Biochemist: The target is the TPR_2 repeat protein from Nostocales, possibly one domain of a longer chain. The binder is a nanobody. Here are the two sequences.
Target: MIKYEQGDKETAIKQWQKAMKIDNKSAEPILALAVALYTKGEQQQAYQLAETALKLDKNFADTNFLKKNLWGDKIIADTQKLLSTPKMKTLLSQLR
Starting nanobody: EVQLVESGGGLVQAGGSLRLSCVASGIDLSDNLLAWYRQPPGNERDWVATIVNRLKFYADSVKGRFTVSRDNAKNTLYLQMNSLEPEDTATYYCWDNDPDIWGQGTLVTVSS
Where does the nanobody sit?

Structural biologist: Tetratricopeptide repeats are pairs of helices that stack side by side, and the nanobody lies across several of them. The site runs from E10 to T52 of the target. It mixes greasy residues (I13, M20, I30, L37, L49) with lysines (K14, K18, K21, K40), glutamines and a few acids. On the binder, CDR1 sits near Q17 and K21, CDR2 reaches M20, I30 and the Q48 to T52 stretch, and CDR3 lies by K14, K40 and E42. Framework residue W47 covers Q44, Q45 and Q48. None of this has been tested in a laboratory: the structures are modelled, and each effect is judged by how a structure prediction model scores the interface.

Biochemist: Take N53G first. N53 is in CDR2, and its side chain hydrogen-bonds to the backbone of the target's Q17 and rests on K21. What does glycine do there?

Structural biologist: The change is predicted to be beneficial, so this candidate becomes the baseline. That isn't obvious from position 53 itself, where glycine gives up the hydrogen bond and only grazes M20 and K21. Elsewhere, the backbones of the binder's Y58 and N97 gain hydrogen bonds to Q48 and K40. Glycine's extra flexibility may let the loop settle better, but that is an inference.

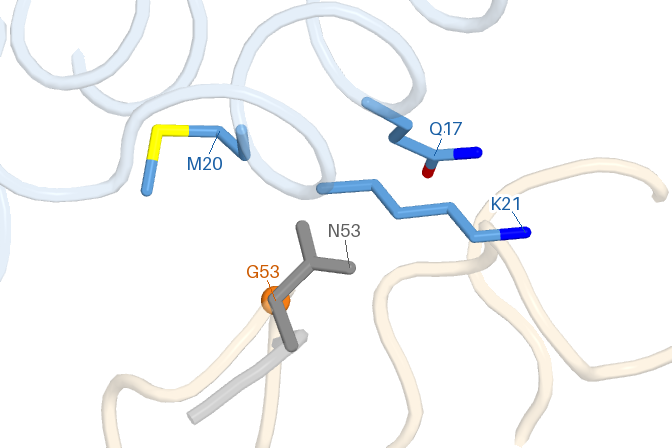
N53G in close-up, with the old side chain in gray, the new one in orange, and target residues Q17, M20 and K21 in blue. The close-ups each come from a single predicted structure, whose polar contacts are dashed; a bond that most other predictions lack is treated as absent in the text.

Biochemist: Now S30E, in CDR1. The serine hardly meets K21. Does an acid help?

Structural biologist: Predicted affinity stays about where it was, and the baseline is unchanged. The glutamate does form a salt bridge with the target's K21. But the binder's D31 already pairs with that lysine, so a second negative charge may add little.

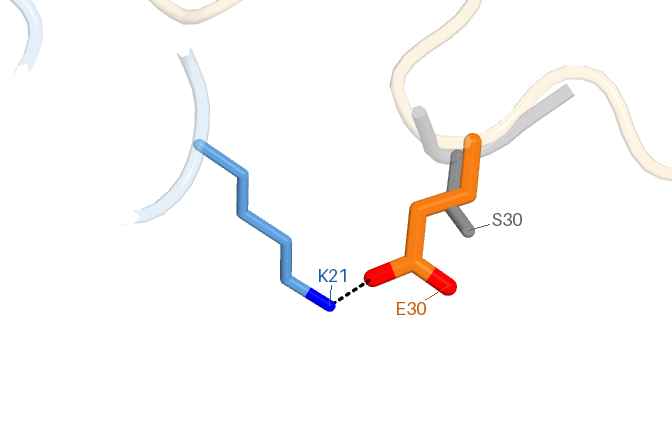
S30E in close-up, with target residue K21.

Biochemist: Then what about D31 itself? D31Y takes away the acid that pairs with K21 and also lies against K18.

Structural biologist: That one is predicted to be neutral too, and the baseline stays. The tyrosine loses the salt bridge and the contact with K18, yet it lies against K21. Its aromatic ring against the lysine's long side chain may make up for the lost charge pair.

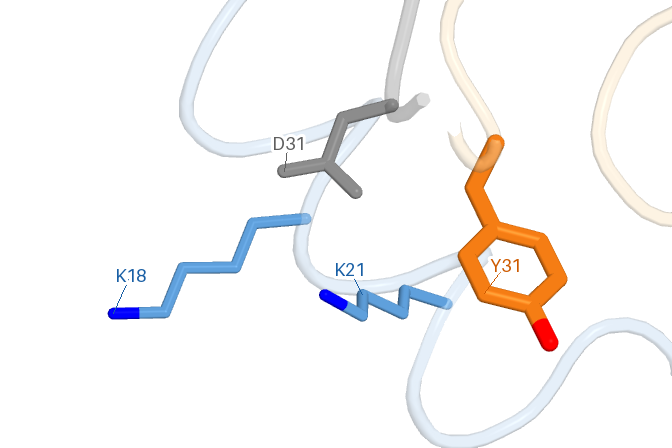
D31Y in close-up, with target residues K18 and K21.

Biochemist: F57N moves to the far end of CDR2, where the phenylalanine covers Q48, L49 and T52. How does asparagine fare?

Structural biologist: Predicted affinity falls, so the baseline keeps its phenylalanine. Asparagine still touches Q48 and gains a hydrogen bond to T52, but it no longer reaches L49. The neighbouring Y58 also loses its backbone hydrogen bond to Q48. A small polar side chain probably can't replace the greasy surface that a phenyl ring offers L49.

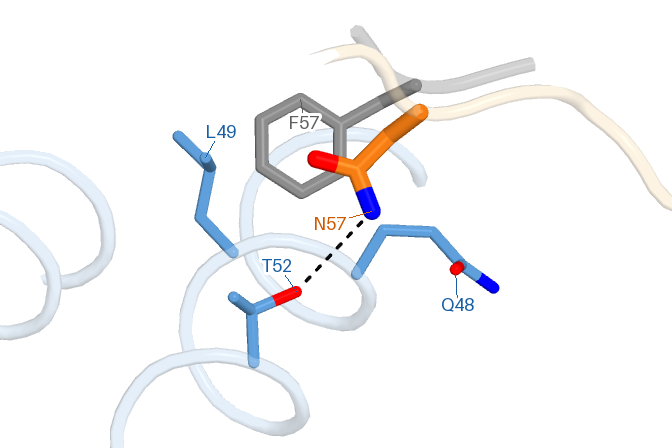
F57N in close-up, with target residues Q48, L49 and T52.

Biochemist: The following candidate carries two changes, L55F and F57D. L55 packs against M20 and I30. Do a larger ring at 55 and an acid at 57 work together?

Structural biologist: The pair is predicted to be strongly deleterious, and the baseline stands. The model can't place this candidate on the target with any confidence, so there are no new contacts to read. An acid where a phenyl ring met L49 is a plausible part of the trouble, but the two changes came together and neither can be blamed alone.

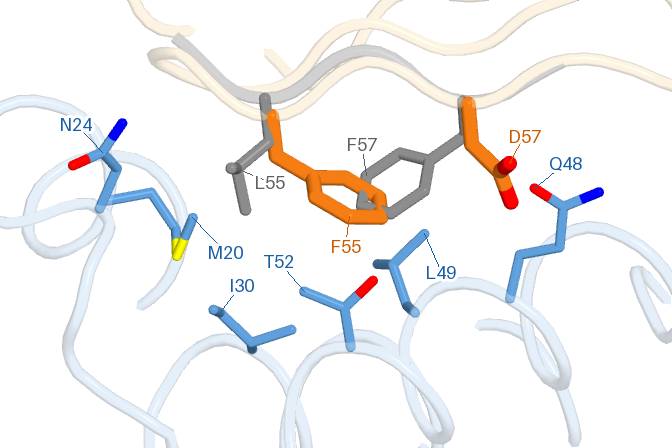
L55F and F57D laid onto the earlier design's pose, with target residues M20, N24, I30, Q48, L49 and T52.

Biochemist: Back to CDR1 with D31E, which keeps the charge and lengthens the side chain. Does the extra reach matter?

Structural biologist: It is predicted to make no real difference, and the baseline remains. Glutamate keeps the salt bridge with K21 and the contact with K18, and also lies along K21. With the same charge doing the same job, a similar result is what one would expect.

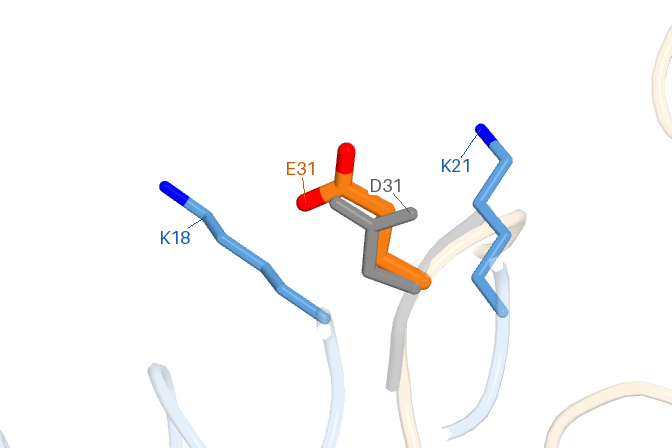
D31E in close-up, with target residues K18 and K21.

Biochemist: D98L is in CDR3. The aspartate sits between the target's E10 and K14, one acidic and one basic. What happens when it becomes leucine?

Structural biologist: Predicted affinity rises, and this candidate is the new baseline. Leucine still touches E10 and K14 and adds contact with I13. The backbone hydrogen bond from the binder's L33 to Q17 is lost along the way. The likely gain is a greasy side chain meeting I13, with no negative charge left beside E10.

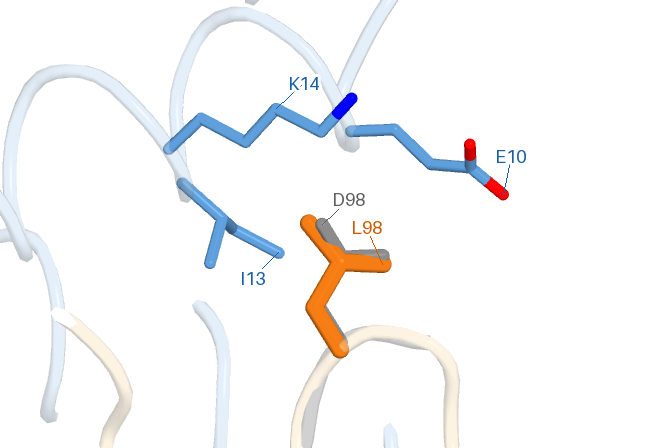
D98L in close-up, with target residues E10, I13 and K14.

Biochemist: With leucine at 98, S30E comes up again. Is the answer any different on this baseline?

Structural biologist: No, it is again predicted to be neutral, and the baseline holds. E30 lies against K21 and forms a salt bridge with it, as before. D31 is still there to serve the same lysine, which may be why the added charge brings so little.

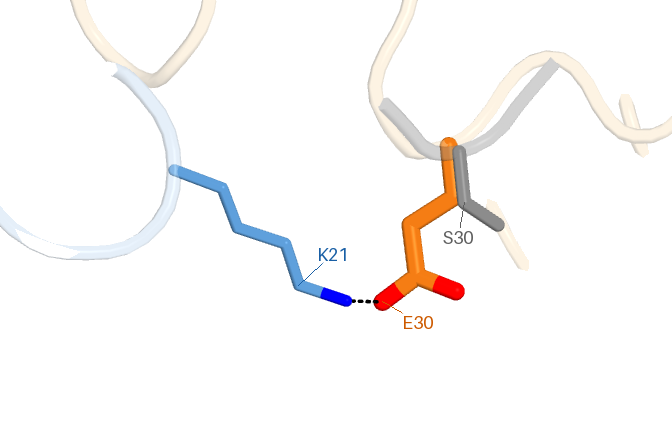
S30E on the newer baseline, with target residue K21.

Biochemist: And L98I? Isoleucine is about as greasy as leucine, but branched differently.

Structural biologist: The two are predicted to be equivalent, so leucine stays in the baseline. Isoleucine touches the same three target residues, E10, I13 and K14. Similar size and greasiness seem to be enough here, whatever the branching.

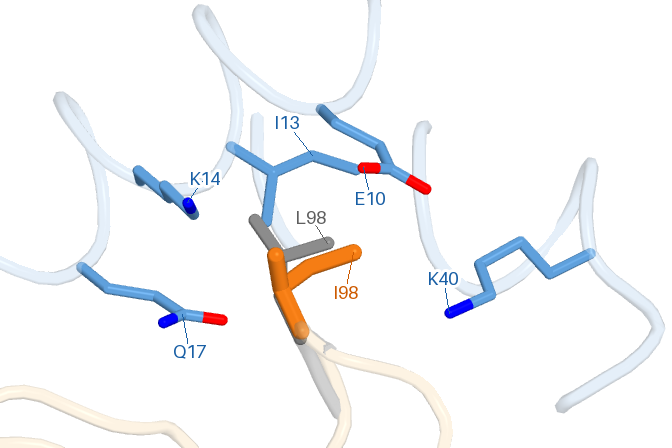
L98I in close-up, with target residues E10, I13, K14, Q17 and K40.

Biochemist: Another double: L55P in CDR2 with L98Y in CDR3. One puts in a rigid proline, the other a large ring with a hydroxyl.

Structural biologist: Together they are predicted to be deleterious, and the baseline keeps both leucines. P55 still meets M20 and N24 but loses I30, while Y98 keeps E10 and I13 but loses K14. There are gains as well, including a backbone hydrogen bond from L33 to Q17, and they don't rescue the candidate. Reduced greasy contact at I30 may contribute, though the contacts can't divide the loss between the two changes.

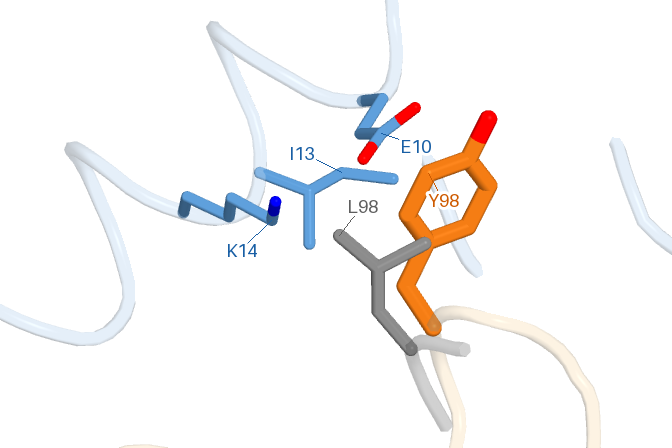
L98Y in close-up, with target residues E10, I13 and K14.

Biochemist: Next, N32L with T50S. N32 only brushes Q17, and T50 hydrogen-bonds to Q45. Both look like modest swaps.

Structural biologist: Even so, predicted affinity falls, and the baseline is kept. The changed positions hardly explain it: L32 brushes Q17 just as asparagine did, and S50 keeps the hydrogen bond to Q45. The visible shift is nearby, where L55 leaves N24 and I30 for T52, and F57 trades T52 for Q45. Losing the greasy contact with I30 may be part of the cost, but which change prompts it is unknown.

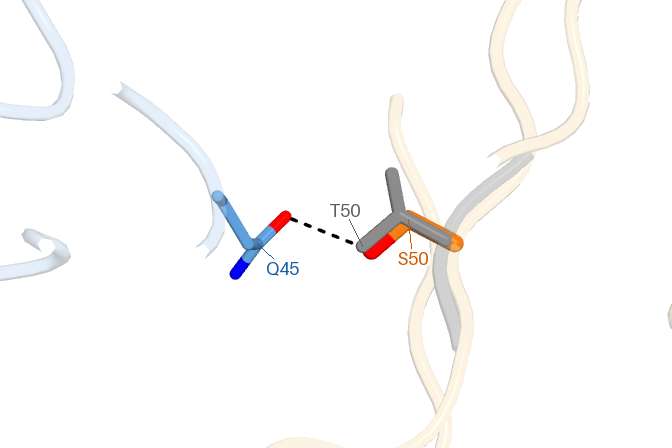
T50S in close-up, with target residue Q45.

Biochemist: N97F and P99N both fall in CDR3. N97 hydrogen-bonds to Q17 and K40, while P99 has no steady contact with the target. Is a phenyl ring worth losing those bonds?

Structural biologist: The pair is predicted to be beneficial, and it becomes the baseline. F97 gives up the hydrogen bonds and packs against I13, A36, L37 and K40. Around it, N32 now hydrogen-bonds to Q17, and L33 regains its backbone bond to Q17 and touches L37. A large greasy ring suits that largely greasy patch, which is the likeliest reason. N99 still has no steady contact, but its share was never tested separately.

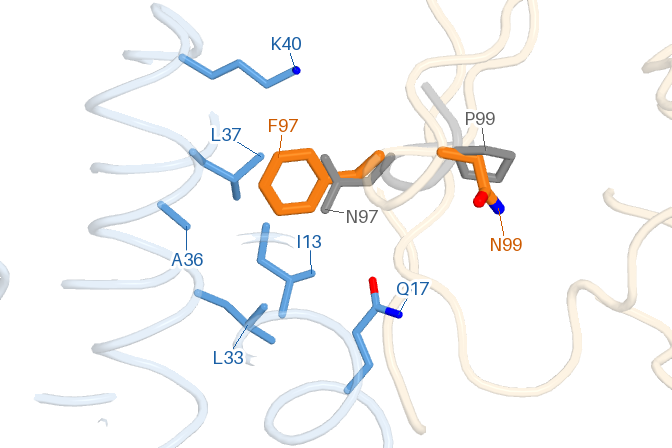
N97F and P99N in close-up, with target residues I13, Q17, L33, A36, L37 and K40.

Biochemist: Then D31P with F97H. Proline removes the acid facing K21, and histidine is a smaller, more polar ring than phenylalanine.

Structural biologist: This candidate is predicted to be strongly deleterious, so the baseline stands. P31 loses the salt bridge and only grazes Q17. H97 still meets I13 and L37 but no longer A36 or K40. N32 loses its hydrogen bond to Q17, and L33 its contact with L37. Since losing the acid was neutral in D31Y, the missing charge alone seems a poor explanation; proline's rigidity or histidine's polarity could matter, and the two can't be separated.

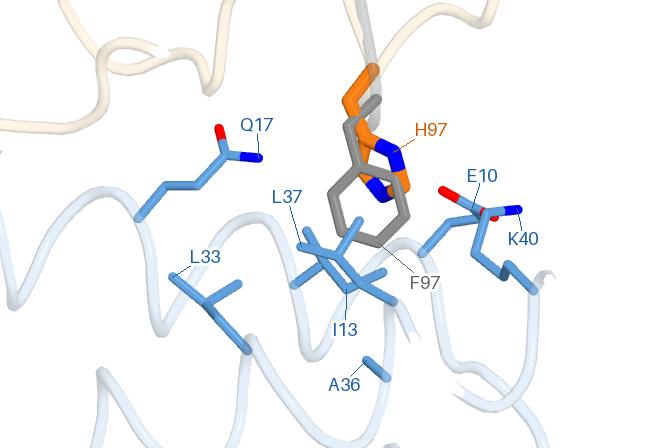
F97H in close-up, with target residues E10, I13, Q17, L33, A36, L37 and K40.

Biochemist: S30E returns, this time with N32Y. That puts at risk the hydrogen bond from N32 to Q17.

Structural biologist: The outcome is predicted to be neutral, and the baseline is unchanged. Y32 does lose that bond and only skims K14 and Q17, while E30 lies against K21. L33 moves from L37 to Q17, and W95 loses contact with K40. Small gains and losses may cancel, though the contacts don't settle it.

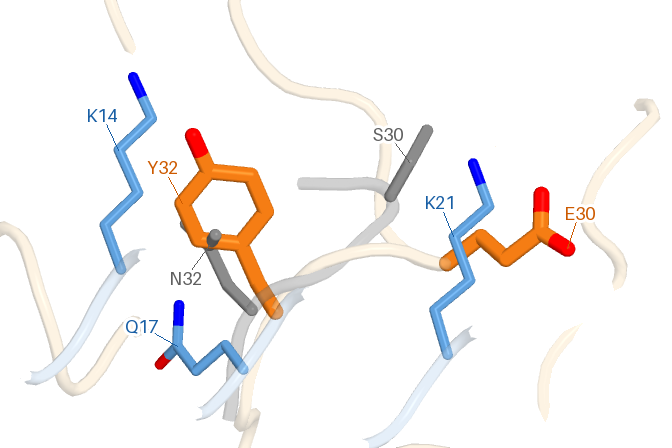
N32Y and S30E in close-up, with target residues K14, Q17 and K21.

Biochemist: And S30E by itself on this baseline?

Structural biologist: Predicted affinity barely moves, and serine stays. E30 again lies along K21 and pairs with its charge, while Y37 in the framework loses its packing against E42. K21 already has D31 as a partner, so the same inference applies.

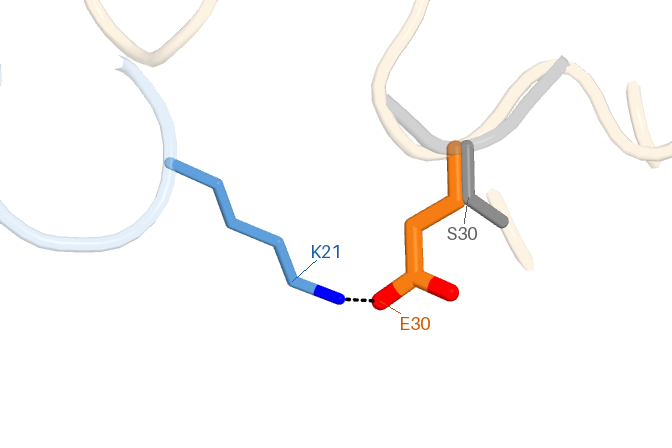
S30E alone on the current baseline, with target residue K21.

Biochemist: What if L29I joins S30E? Residue 29 has no steady contact with the target.

Structural biologist: Still neutral, by prediction, and the baseline is kept. I29 makes no steady contact either, and E30 forms the familiar salt bridge with K21. Swapping one greasy residue for a similar one away from the interface would be expected to change little.

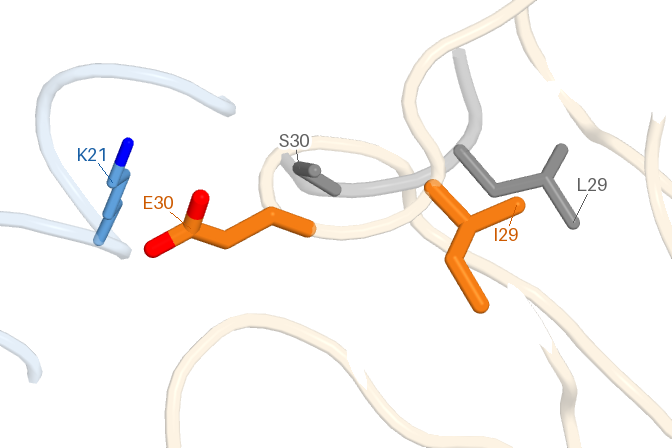
S30E and L29I in close-up, with target residue K21.

Biochemist: So which design comes out on top?

Structural biologist: The baseline carrying N53G, D98L, N97F and P99N. It is predicted to be far better than the starting nanobody, and its modelled interface is confident.
Final nanobody: EVQLVESGGGLVQAGGSLRLSCVASGIDLSDNLLAWYRQPPGNERDWVATIVGRLKFYADSVKGRFTVSRDNAKNTLYLQMNSLEPEDTATYYCWDFLNDIWGQGTLVTVSS

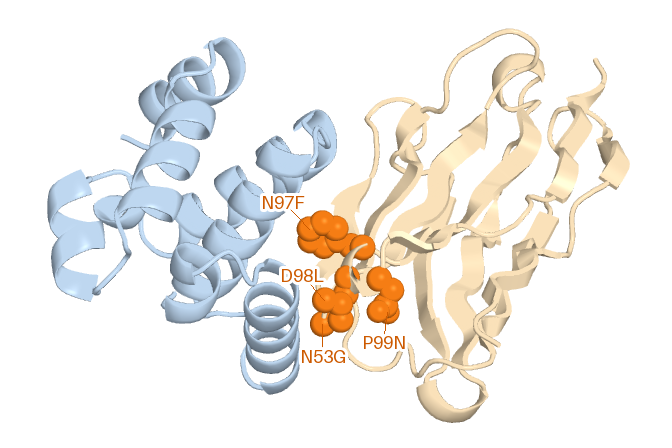
The whole final complex, with the target in pale blue, the binder in pale orange, and the side chains that differ from the start as orange spheres.

Biochemist: What does this target want from a binder, then?

Structural biologist: The predictions favor greasy side chains where CDR3 meets the helices. Position 98 wants leucine or isoleucine against I13, between E10 and K14, rather than aspartate. Position 97 appears to want a large greasy ring over I13, A36 and L37, though phenylalanine arrived there with P99N.

In CDR2, keep phenylalanine at 57 for L49, since asparagine costs predicted affinity. Leucine at 55 looks worth keeping for M20 and I30, although its replacements were only tried alongside other changes. Glycine is favored over asparagine at 53, for reasons the contacts leave open.

CDR1 is more forgiving. An acid at 31 pairs with K21, but tyrosine is predicted to do about as well, and a second acid at 30 repeatedly adds nothing. W47 on the glutamines, and Y37 by E42 and Q45, also help form the modelled interface, but neither was varied.

As for what to avoid, the clearest warning is against polar replacements at 57. Proline at 31 or 55 and histidine at 97 are suspect too, but each appeared only in a pair, so those cautions stay tentative.